# Editing a nanobody against a NucA/NucB deoxyribonuclease domain

How does a binder recognise a surface that mixes nonpolar side chains, polar groups and exposed backbone? Covering it displaces water, so buried polar atoms need new hydrogen-bond partners. That is the problem at this site on a NucA/NucB deoxyribonuclease domain-containing protein from Actinomycetes.

Target sequence: MKYPETAQHVEEAQSGISWRGEERREQQQPSDLTIDRDGASENRKQSLHGIPTRGAEKLDRDEYPPAMFEEGGLGASVKYIDRSDNRGAGSSMKGQLTGLDNGEHVTVVTG

Starting nanobody: QVQLQESGGGLVQAGGSLRLSCAASGNIFSSNSFGWYRQAPGKEREFVAAINPGEITLYADSVKGRFTISRDNAKNTVYLQMNSLKPEDTAVYYCASLENDYWGQGTQVTVSS

In silico complex, binder last:
């Protein structure tokens, strides 16, 4: 498995374990998502608010649902994961969605 | 250069199953995402499913719960297991390497009522 920390975060979030940085919360995130690339910047601003960067430790703030979906943003799970894992998985997700438009639905499944 | 070859298509009755295979070029397989798309006569090509190197998978609503995409890195092969097939699943199915924008020639799937 090439992106194990991203996969674990998705599985946790879909099973009812969400994050606010290092803080665990009992909150389930949806697996059925709607593409909304235009809302991504605002979603990221809302989800990451109050969660400091940890770039010196080579950690990124991974979001589930991702900001490019309507279901992202406020209330999304935000977990610190390895930077290389997060950026590889993020780039891969953009590729997986090639040719899909805003408003289209996908279901995200792990493993 | 990536080359993709689909196989496993054919004629099947509604409610039946098929497994499509997509054999891909060697060393870049494990780092690439792959997708299945389909095109019925007179319609635009539509997304079916995708899988990334981390094995996170995406499915279109129309196939969710019926189709499963998977990959075997040892065989450099992507699969699409299609269950509970319907006449509206009739199409040419294409495999694509998403990072490289390479496409296979397609394999015909025909589902009879």
């Amino acid at each position: 498995m090439k992106y194990p920390e991203t996969a674990q975060h998705v599985e946790e979030a879909q099973s009812g374990i969400s994050w606010r940085g290092e803080e665990r919360r009992e909150q389930q995130q949806p697996s059925d998502l709607t593409i909304d690339r235009d809302g991504a910047s605002e979603n990221r601003k809302q989800s990451l608010h109050g969660i400091p960067t940890r770039g010196a430790e080579k950690l990124d703030r991974d979001e589930y649902p991702p900001a490019m979906f309507e279901e992202g943003g406020l209330g999304a799970s935000v977990k610190y994961i390895d930077r290389s894992d997060n950026r590889g998985a993020g780039s891969s997700m953009k590729g997986q969605l090639t040719g899909l438009d805003n408003g289209e639905h996908v279901t995200v499944v792990t493993g | 250069q990536v080359q993709l070859q689909e196989s496993g298509g054919g004629l099947v009755q509604a409610g039946g199953s098929l497994r499509l295979s997509c054999a891909a070029s060697g060393n870049i397989f494990s780092s690439n995402s792959f997708g299945w798309y389909r095109q019925a006569p007179g319609k635009e090509r539509e997304f079916v499913a995708a899988i990334n190197p981390g094995e996170i998978t995406l499915y279109a609503d129309s196939v969710k719960g019926r189709f499963t995409i998977s990959r075997d890195n040892a065989k450099n092969t992507v699969y699409l297991q299609m269950n509970s097939l319907k006449p509206e699943d009739t199409a040419v199915y294409y495999c694509a390497s998403l990072e490289n924008d390479y496409w296979g020639q397609g394999t015909q799937v025909t589902v009879s009522s």

Every structure and binding effect here is computed rather than measured. Numbering runs sequentially along each chain, without an antibody scheme.

Initially, binder Thr57 and Tyr59, in the second binding loop (CDR2), pair backbones with a target strand at Val109 and Thr107. Between them, binder Leu58 rests against that strand and the helix bearing target Gln96. Each step edits the working design, the best binder so far.

## Step 1: S33V and E55F

What happens when CDR1 and CDR2 each gain a nonpolar residue?

Result: The modelled interaction gets stronger, and both edits are kept. Binder Val33 trades serine's hydrogen bond to target Ser92 for packing against Ser92 and Gln96. Binder Glu55 only grazed the target's C-terminus, whereas Phe55 lies against target Met1. Binder Ala50 also gains a backbone hydrogen bond to target Gln96. Nonpolar burial plausibly helps, though neither edit is isolated.

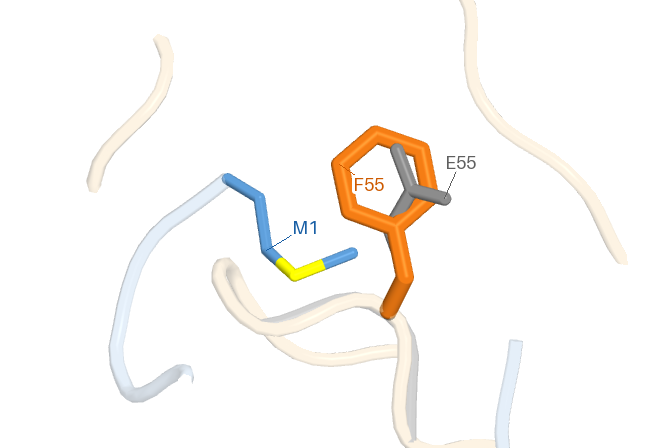
E55F beside target Met1, with the old side chain gray, the new one orange and the target blue. In every panel, a dashed line is a polar contact in that particular model; only those that persist from model to model count as bonds in the text.

## Step 2: S31A and L58M

What about alanine in CDR1 and a flexible methionine in CDR2?

Result: The predicted effect is negative, so both are dropped. Binder position 31 loses a faint contact with target Lys2, while Met58 retains leucine's target partners: Met93, Gln96, Leu97 and Val108. These contacts do not clearly explain the decline.

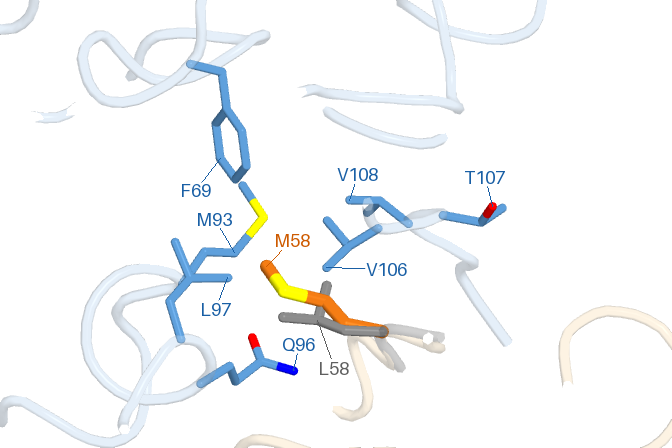
L58M among target Met93, Gln96, Leu97 and Val108.

## Step 3: I56V and L58P

How does CDR2 respond to valine and proline?

Result: The variant is far inferior by the score and cannot be placed reliably. Binder Ile56 had hydrogen-bonded through its backbone to target Gln96, beside Leu58's packing. Proline restricts the backbone and lacks leucine's reach, so it may disrupt this stretch.

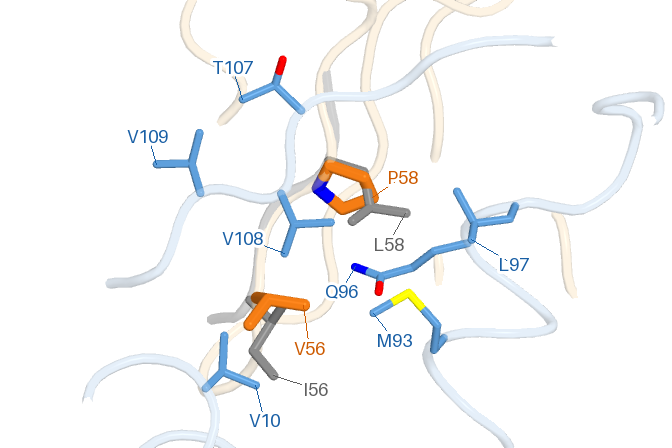
I56V and L58P with target Val10, Met93, Gln96 and Val108.

## Step 4: S31G and P53V

What follows from giving CDR1 and CDR2 more backbone freedom?

Result: The design is predicted to bind much more weakly. Binder Gly31 has no lasting contact. Val53 still meets target Tyr3 but loses proline's packing and backbone hydrogen bond with target Lys2. Binder Asn52 also loses its bond to target Ser92. Proline may hold this turn in shape.

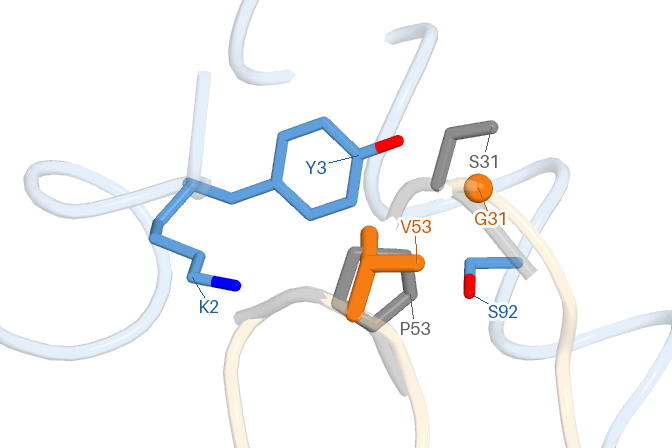
P53V and S31G near target Lys2, Tyr3 and Ser92.

## Step 5: A50L, F55I and L58F

How does redistributing nonpolar bulk across CDR2 play out?

Result: The modelled interaction gets much weaker. Binder Leu50 reaches target Leu97 but loses its backbone bond to Gln96. Binder Phe58 gives up target Gln96, and binder Ile55 leaves target Met1. Hydrogen bonds from binder Tyr37, Asn52 and Pro53 vanish too, suggesting that bulk against the helix disturbs the wider fit.

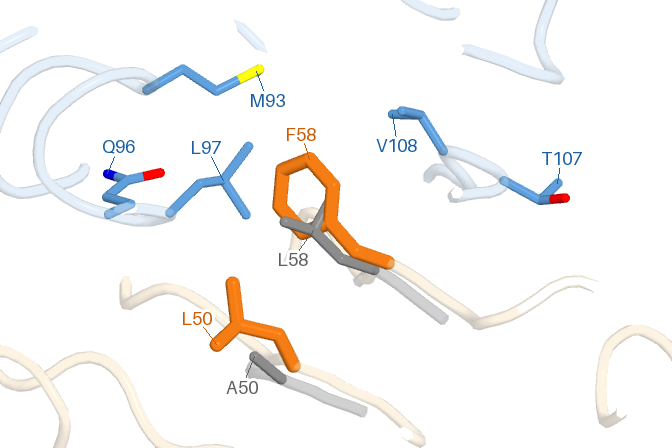
L58F and A50L with target Met93, Gln96, Leu97 and Val108.

## Step 6: S31A and G54D

What if aspartate enters the CDR2 turn, alongside alanine in CDR1?

Result: The predicted effect is strongly negative. Binder position 31 still brushes target Lys2. Unlike the loosely touching glycine, Asp54 presses against target Met1, Lys2 and Tyr3, hydrogen-bonding to the latter two's backbone. However, binder Pro53 loses its Lys2 bond and Tyr3 packing, and binder Asn52 its bond to target Ser92. The new contacts apparently cost more than they bring.

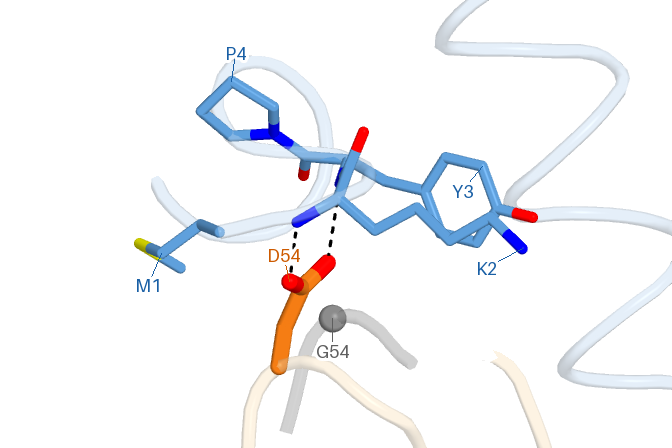
G54D beside target Met1, Lys2, Tyr3 and Pro4.

## Step 7: V33Y and I56T

How do an aromatic ring in CDR1 and a hydroxyl in CDR2 fare?

Result: The variant is far inferior by the score, with no dependable binding geometry. Tyrosine may be too large where binder Val33 met target Ser92 and Gln96, but replacing binder Ile56 could also contribute.

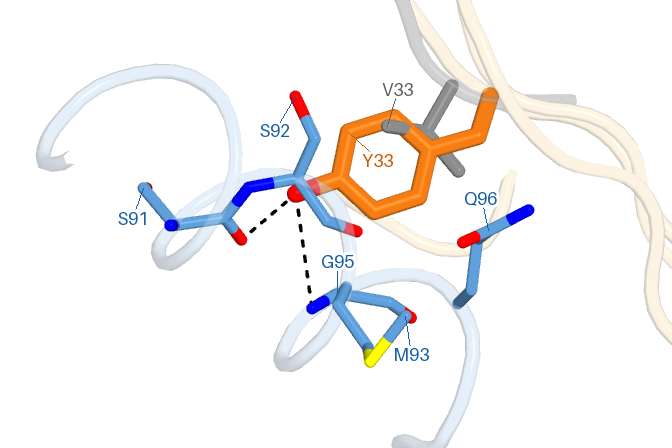
V33Y with target Ser92, Gly95 and Gln96.

## Step 8: G54A, T57I and E99L

What comes of making CDR2 and CDR3 more nonpolar?

Result: The design is predicted to bind more tightly, and all three edits join the working design. Binder Ala54 settles against target Tyr3, which glycine only grazed. Ile57 keeps the backbone pairing with target Val109 and replaces threonine's additional hydrogen bond with packing. Position 99, previously out of contact, skims target Ser91 and Gly95.

Elsewhere, binder Phe55 gains target Gly111, and binder Leu98 moves from target Gln96 to Thr98. Better packing probably explains the shared gain. The bond from binder Asn52 to target Ser92 disappears here too, so it seems dispensable.

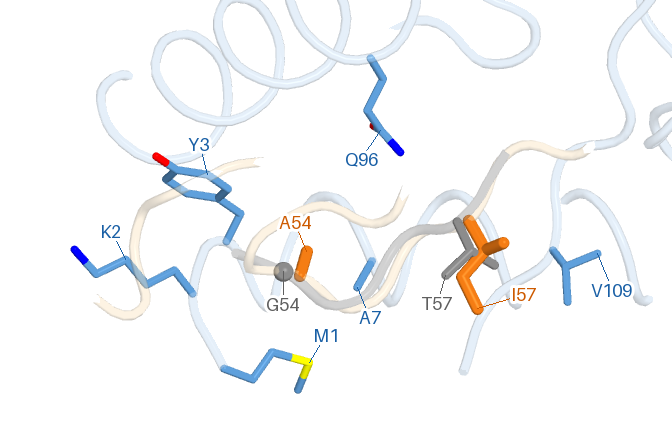
T57I and G54A with target Tyr3, Gln96 and Val109.

## Step 9: I57V and L99R

What does trimming position 57 and adding arginine to CDR3 do?

Result: The modelled interaction gets much weaker. Binder Arg99 forms hydrogen bonds to target Ser92 and the Gly88 backbone. Val57 keeps its backbone pairing but no longer packs against target Val109, and binder Phe55 loses its packing with target Gly111. Lost packing and the cost of dehydrating arginine may outweigh the new bonds.

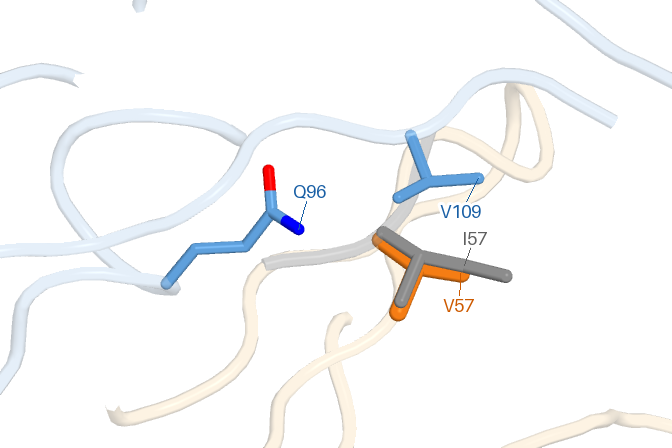
I57V beside target Gln96 and Val109.

## Step 10: S31L and I56Q

What if CDR1 gains leucine while CDR2 gains an amide?

Result: The predicted effect is strongly negative. Binder position 31 still meets target Lys2, and position 56 keeps its backbone bond to target Gln96. Binder Leu58 gains target Met93, but binder Phe55 and Ile57 lose packing with target Gly111 and Val109, respectively. Ile56 may help position its neighbours.

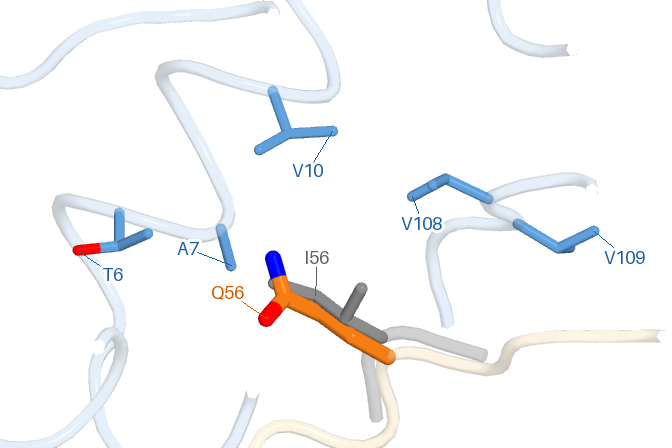
I56Q near target Thr6, Ala7, Val10 and Val109.

## Step 11: P53L, L58Q and L99A

How do leucine and glutamine in CDR2 combine with alanine in CDR3?

Result: The variant is far inferior by the score, and its placement is uncertain. Binder Leu99 had little contact to lose. Likelier causes are removing Pro53 from beside target Lys2 and Tyr3, and putting a polar amide where Leu58 met target Leu97 and Val108.

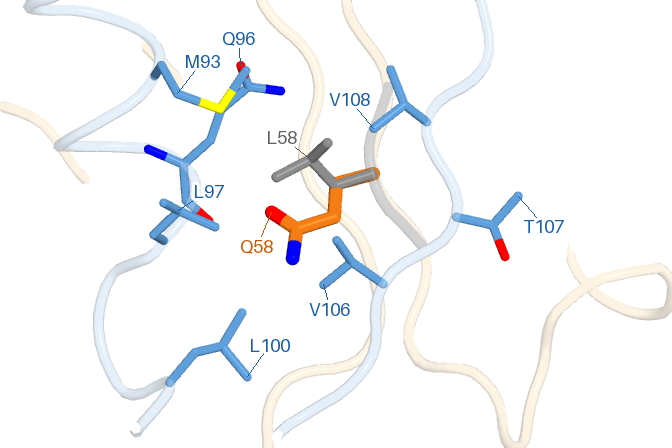
L58Q, overlaid on the earlier design's pose, with target Met93, Leu97 and Val108.

## Step 12: S31A and D101G

What happens when CDR1 loses a hydroxyl and CDR3 a charge?

Result: The predicted effect is about neutral, and the working design stands. Binder Ala31 meets target Lys2 as serine now does, and neither residue at 101 holds a target contact. Binder Leu58 gains target Met93 without evident benefit.

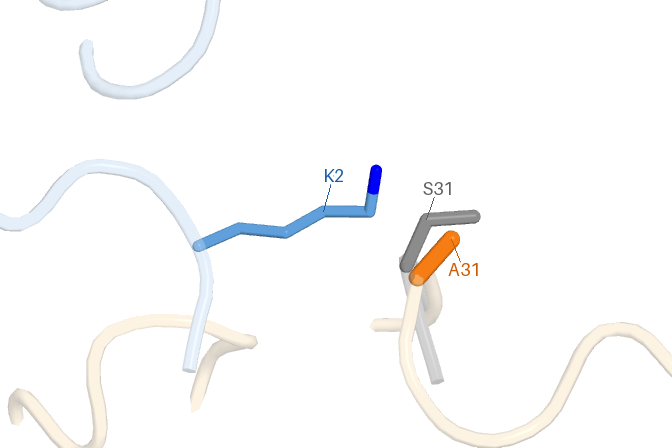
S31A beside target Lys2.

## Step 13: N52D, I57D and Y59N

How does CDR2 take two aspartates and an asparagine?

Result: The design is predicted to bind far more weakly, and no trustworthy pose emerges. Binder Asn52 had hydrogen-bonded to target Gln96, while binder Ile57 and Tyr59 flanked target Val109. Short polar replacements probably cover that valine poorly, and charges are costly to bury.

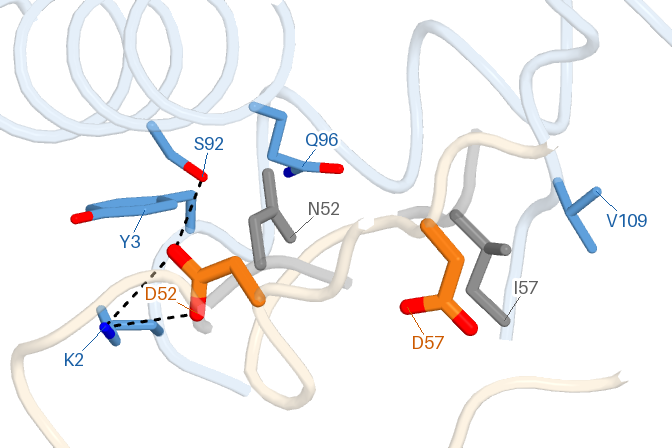
I57D and N52D with target Ser92, Gln96 and Val109.

## Step 14: F34Y, L58M and N100S

What does one conservative edit in each loop do?

Result: The modelled interaction is essentially unchanged, and none is kept. Binder positions 34 and 100 lack lasting target contacts before and after. Met58 retains leucine's partners and adds target Met93 and Val106, a gain perhaps offset by the cost of ordering a flexible chain.

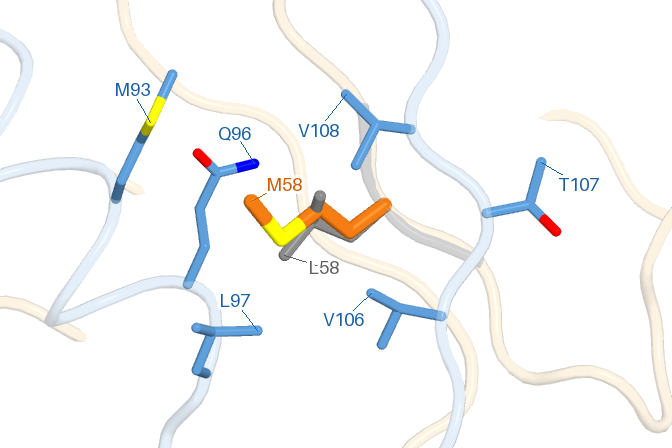
L58M among target Met93, Leu97, Val106 and Val108.

## Step 15: L58M and N100S

What about these two edits with binder Phe34 retained?

Result: The variant is roughly level by the score and is not adopted. Binder Met58 makes the same wider contacts, and Ser100 stays clear of the target. Comparison with step 14 suggests F34Y matters little.

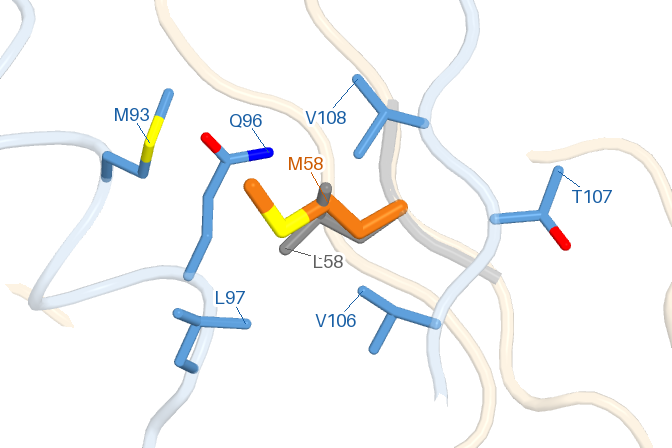
L58M with target Met93, Gln96, Val106 and Val108.

## Step 16: S31N, N52L and I56V

How do asparagine in CDR1 and two aliphatic replacements in CDR2 fare?

Result: The modelled interaction gets much weaker, and the binder shifts. Its Asn31 leaves target Lys2, Leu52 exchanges target Ser92 and Gln96 for Ala89 and Met93, and Val56 meets target Ala7. Binder positions 50, 52 and 56 all lose their hydrogen bonds to Gln96, and Pro53 loses its bond to Lys2. That network may set the binder's orientation.

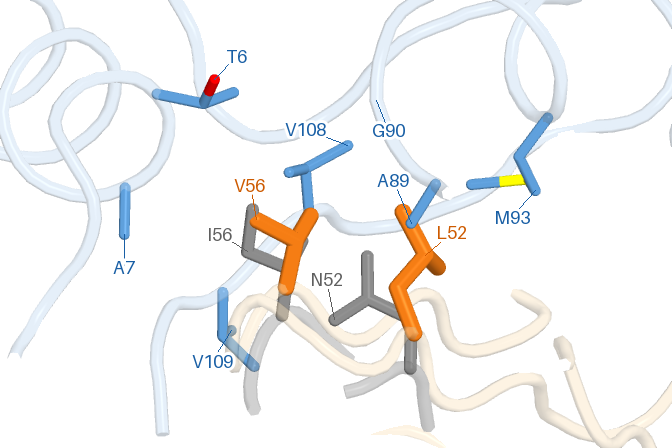
I56V and N52L with target Ala7, Ala89 and Met93.

## Step 17: F55I and Y59R

What follows from replacing two aromatic rings in CDR2?

Result: The variant is inferior by the score. Both backbone pairings survive, but binder Ile55 loses target Met1, and binder Arg59 lacks tyrosine's packing against target Val109. Binder Leu58 gains target Met93, yet the rings' coverage seems to matter more.

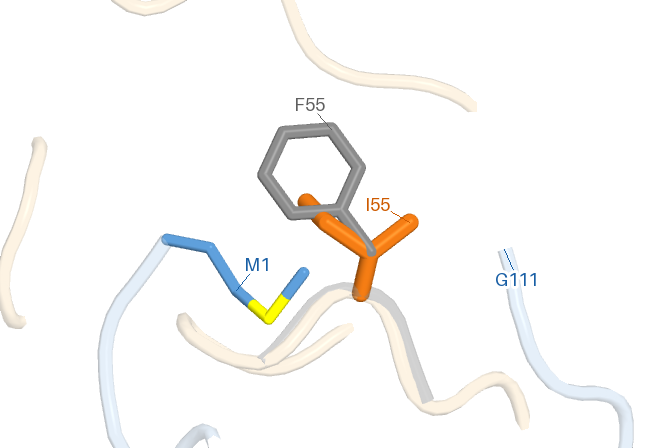
F55I beside target Met1 and Gly111.

## Step 18: S31A and L58M

How does the pair from step 2 behave in the current working design?

Result: The predicted effect is about neutral, and neither is kept. Binder Ala31 retains target Lys2 this time, and Met58 adds target Met93 and Val106. The same edits can evidently act differently in different surroundings.

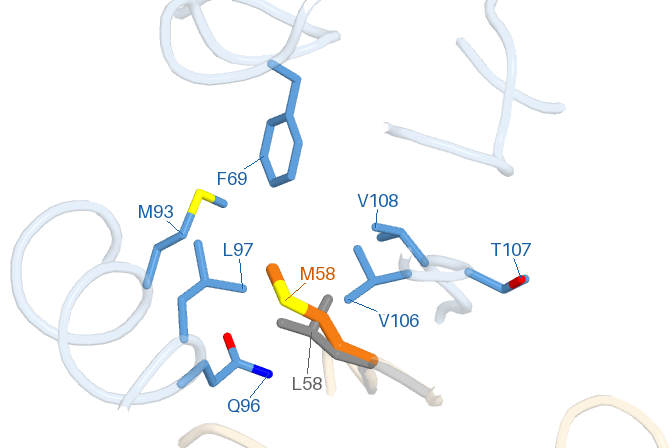
L58M with target Phe69, Met93, Val106 and Val108.

## The final design

The best design comes from step 8. It carries S33V, G54A, E55F, T57I and E99L, has a confidently modelled interface, and is far superior to the start by the score.

Final sequence: QVQLQESGGGLVQAGGSLRLSCAASGNIFSSNVFGWYRQAPGKEREFVAAINPAFIILYADSVKGRFTISRDNAKNTVYLQMNSLKPEDTAVYYCASLLNDYWGQGTQVTVSS

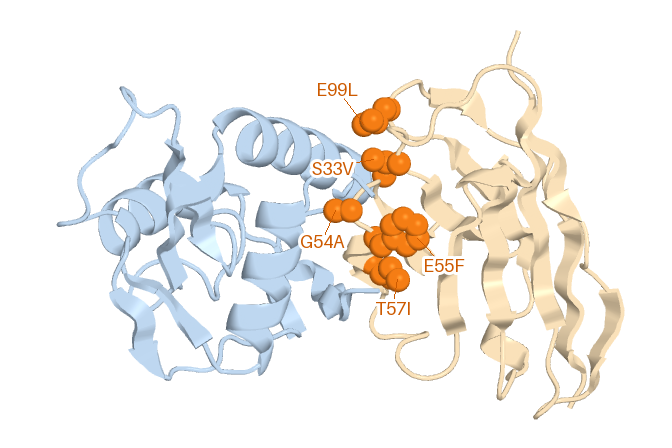
The final complex, with the target pale blue, the binder pale orange and side chains that differ from the start as orange spheres.

## What does this target want from a binder?

The predictions favor a CDR2 that pairs backbones with target Thr107, Val109 and Gly111 while supplying nonpolar cover: binder Ile57 and Tyr59 over Val109, and binder Phe55 against target Met1. Position 58 suits leucine, or in some settings methionine, between helix and strand.

Around target Gln96, they favor compact binder Val33 and Ala50, the Asn52 amide, and Ile56. Binder Pro53 and a small Ala54 fit the target's N-terminus. Framework Tyr37, Phe47, Asp61 and Lys64 add contacts, including a salt bridge from Lys64 to target Asp32, but remain untested.

Because the edits come in groups, these preferences are inferences. The predictions argue against bulk at binder positions 33 and 50, aspartate at 54, replacing Pro53 or Ile56, shortening Ile57, and proline, aromatic or polar residues at 58. They also disfavor new hydrogen bonds that come at the expense of existing packing.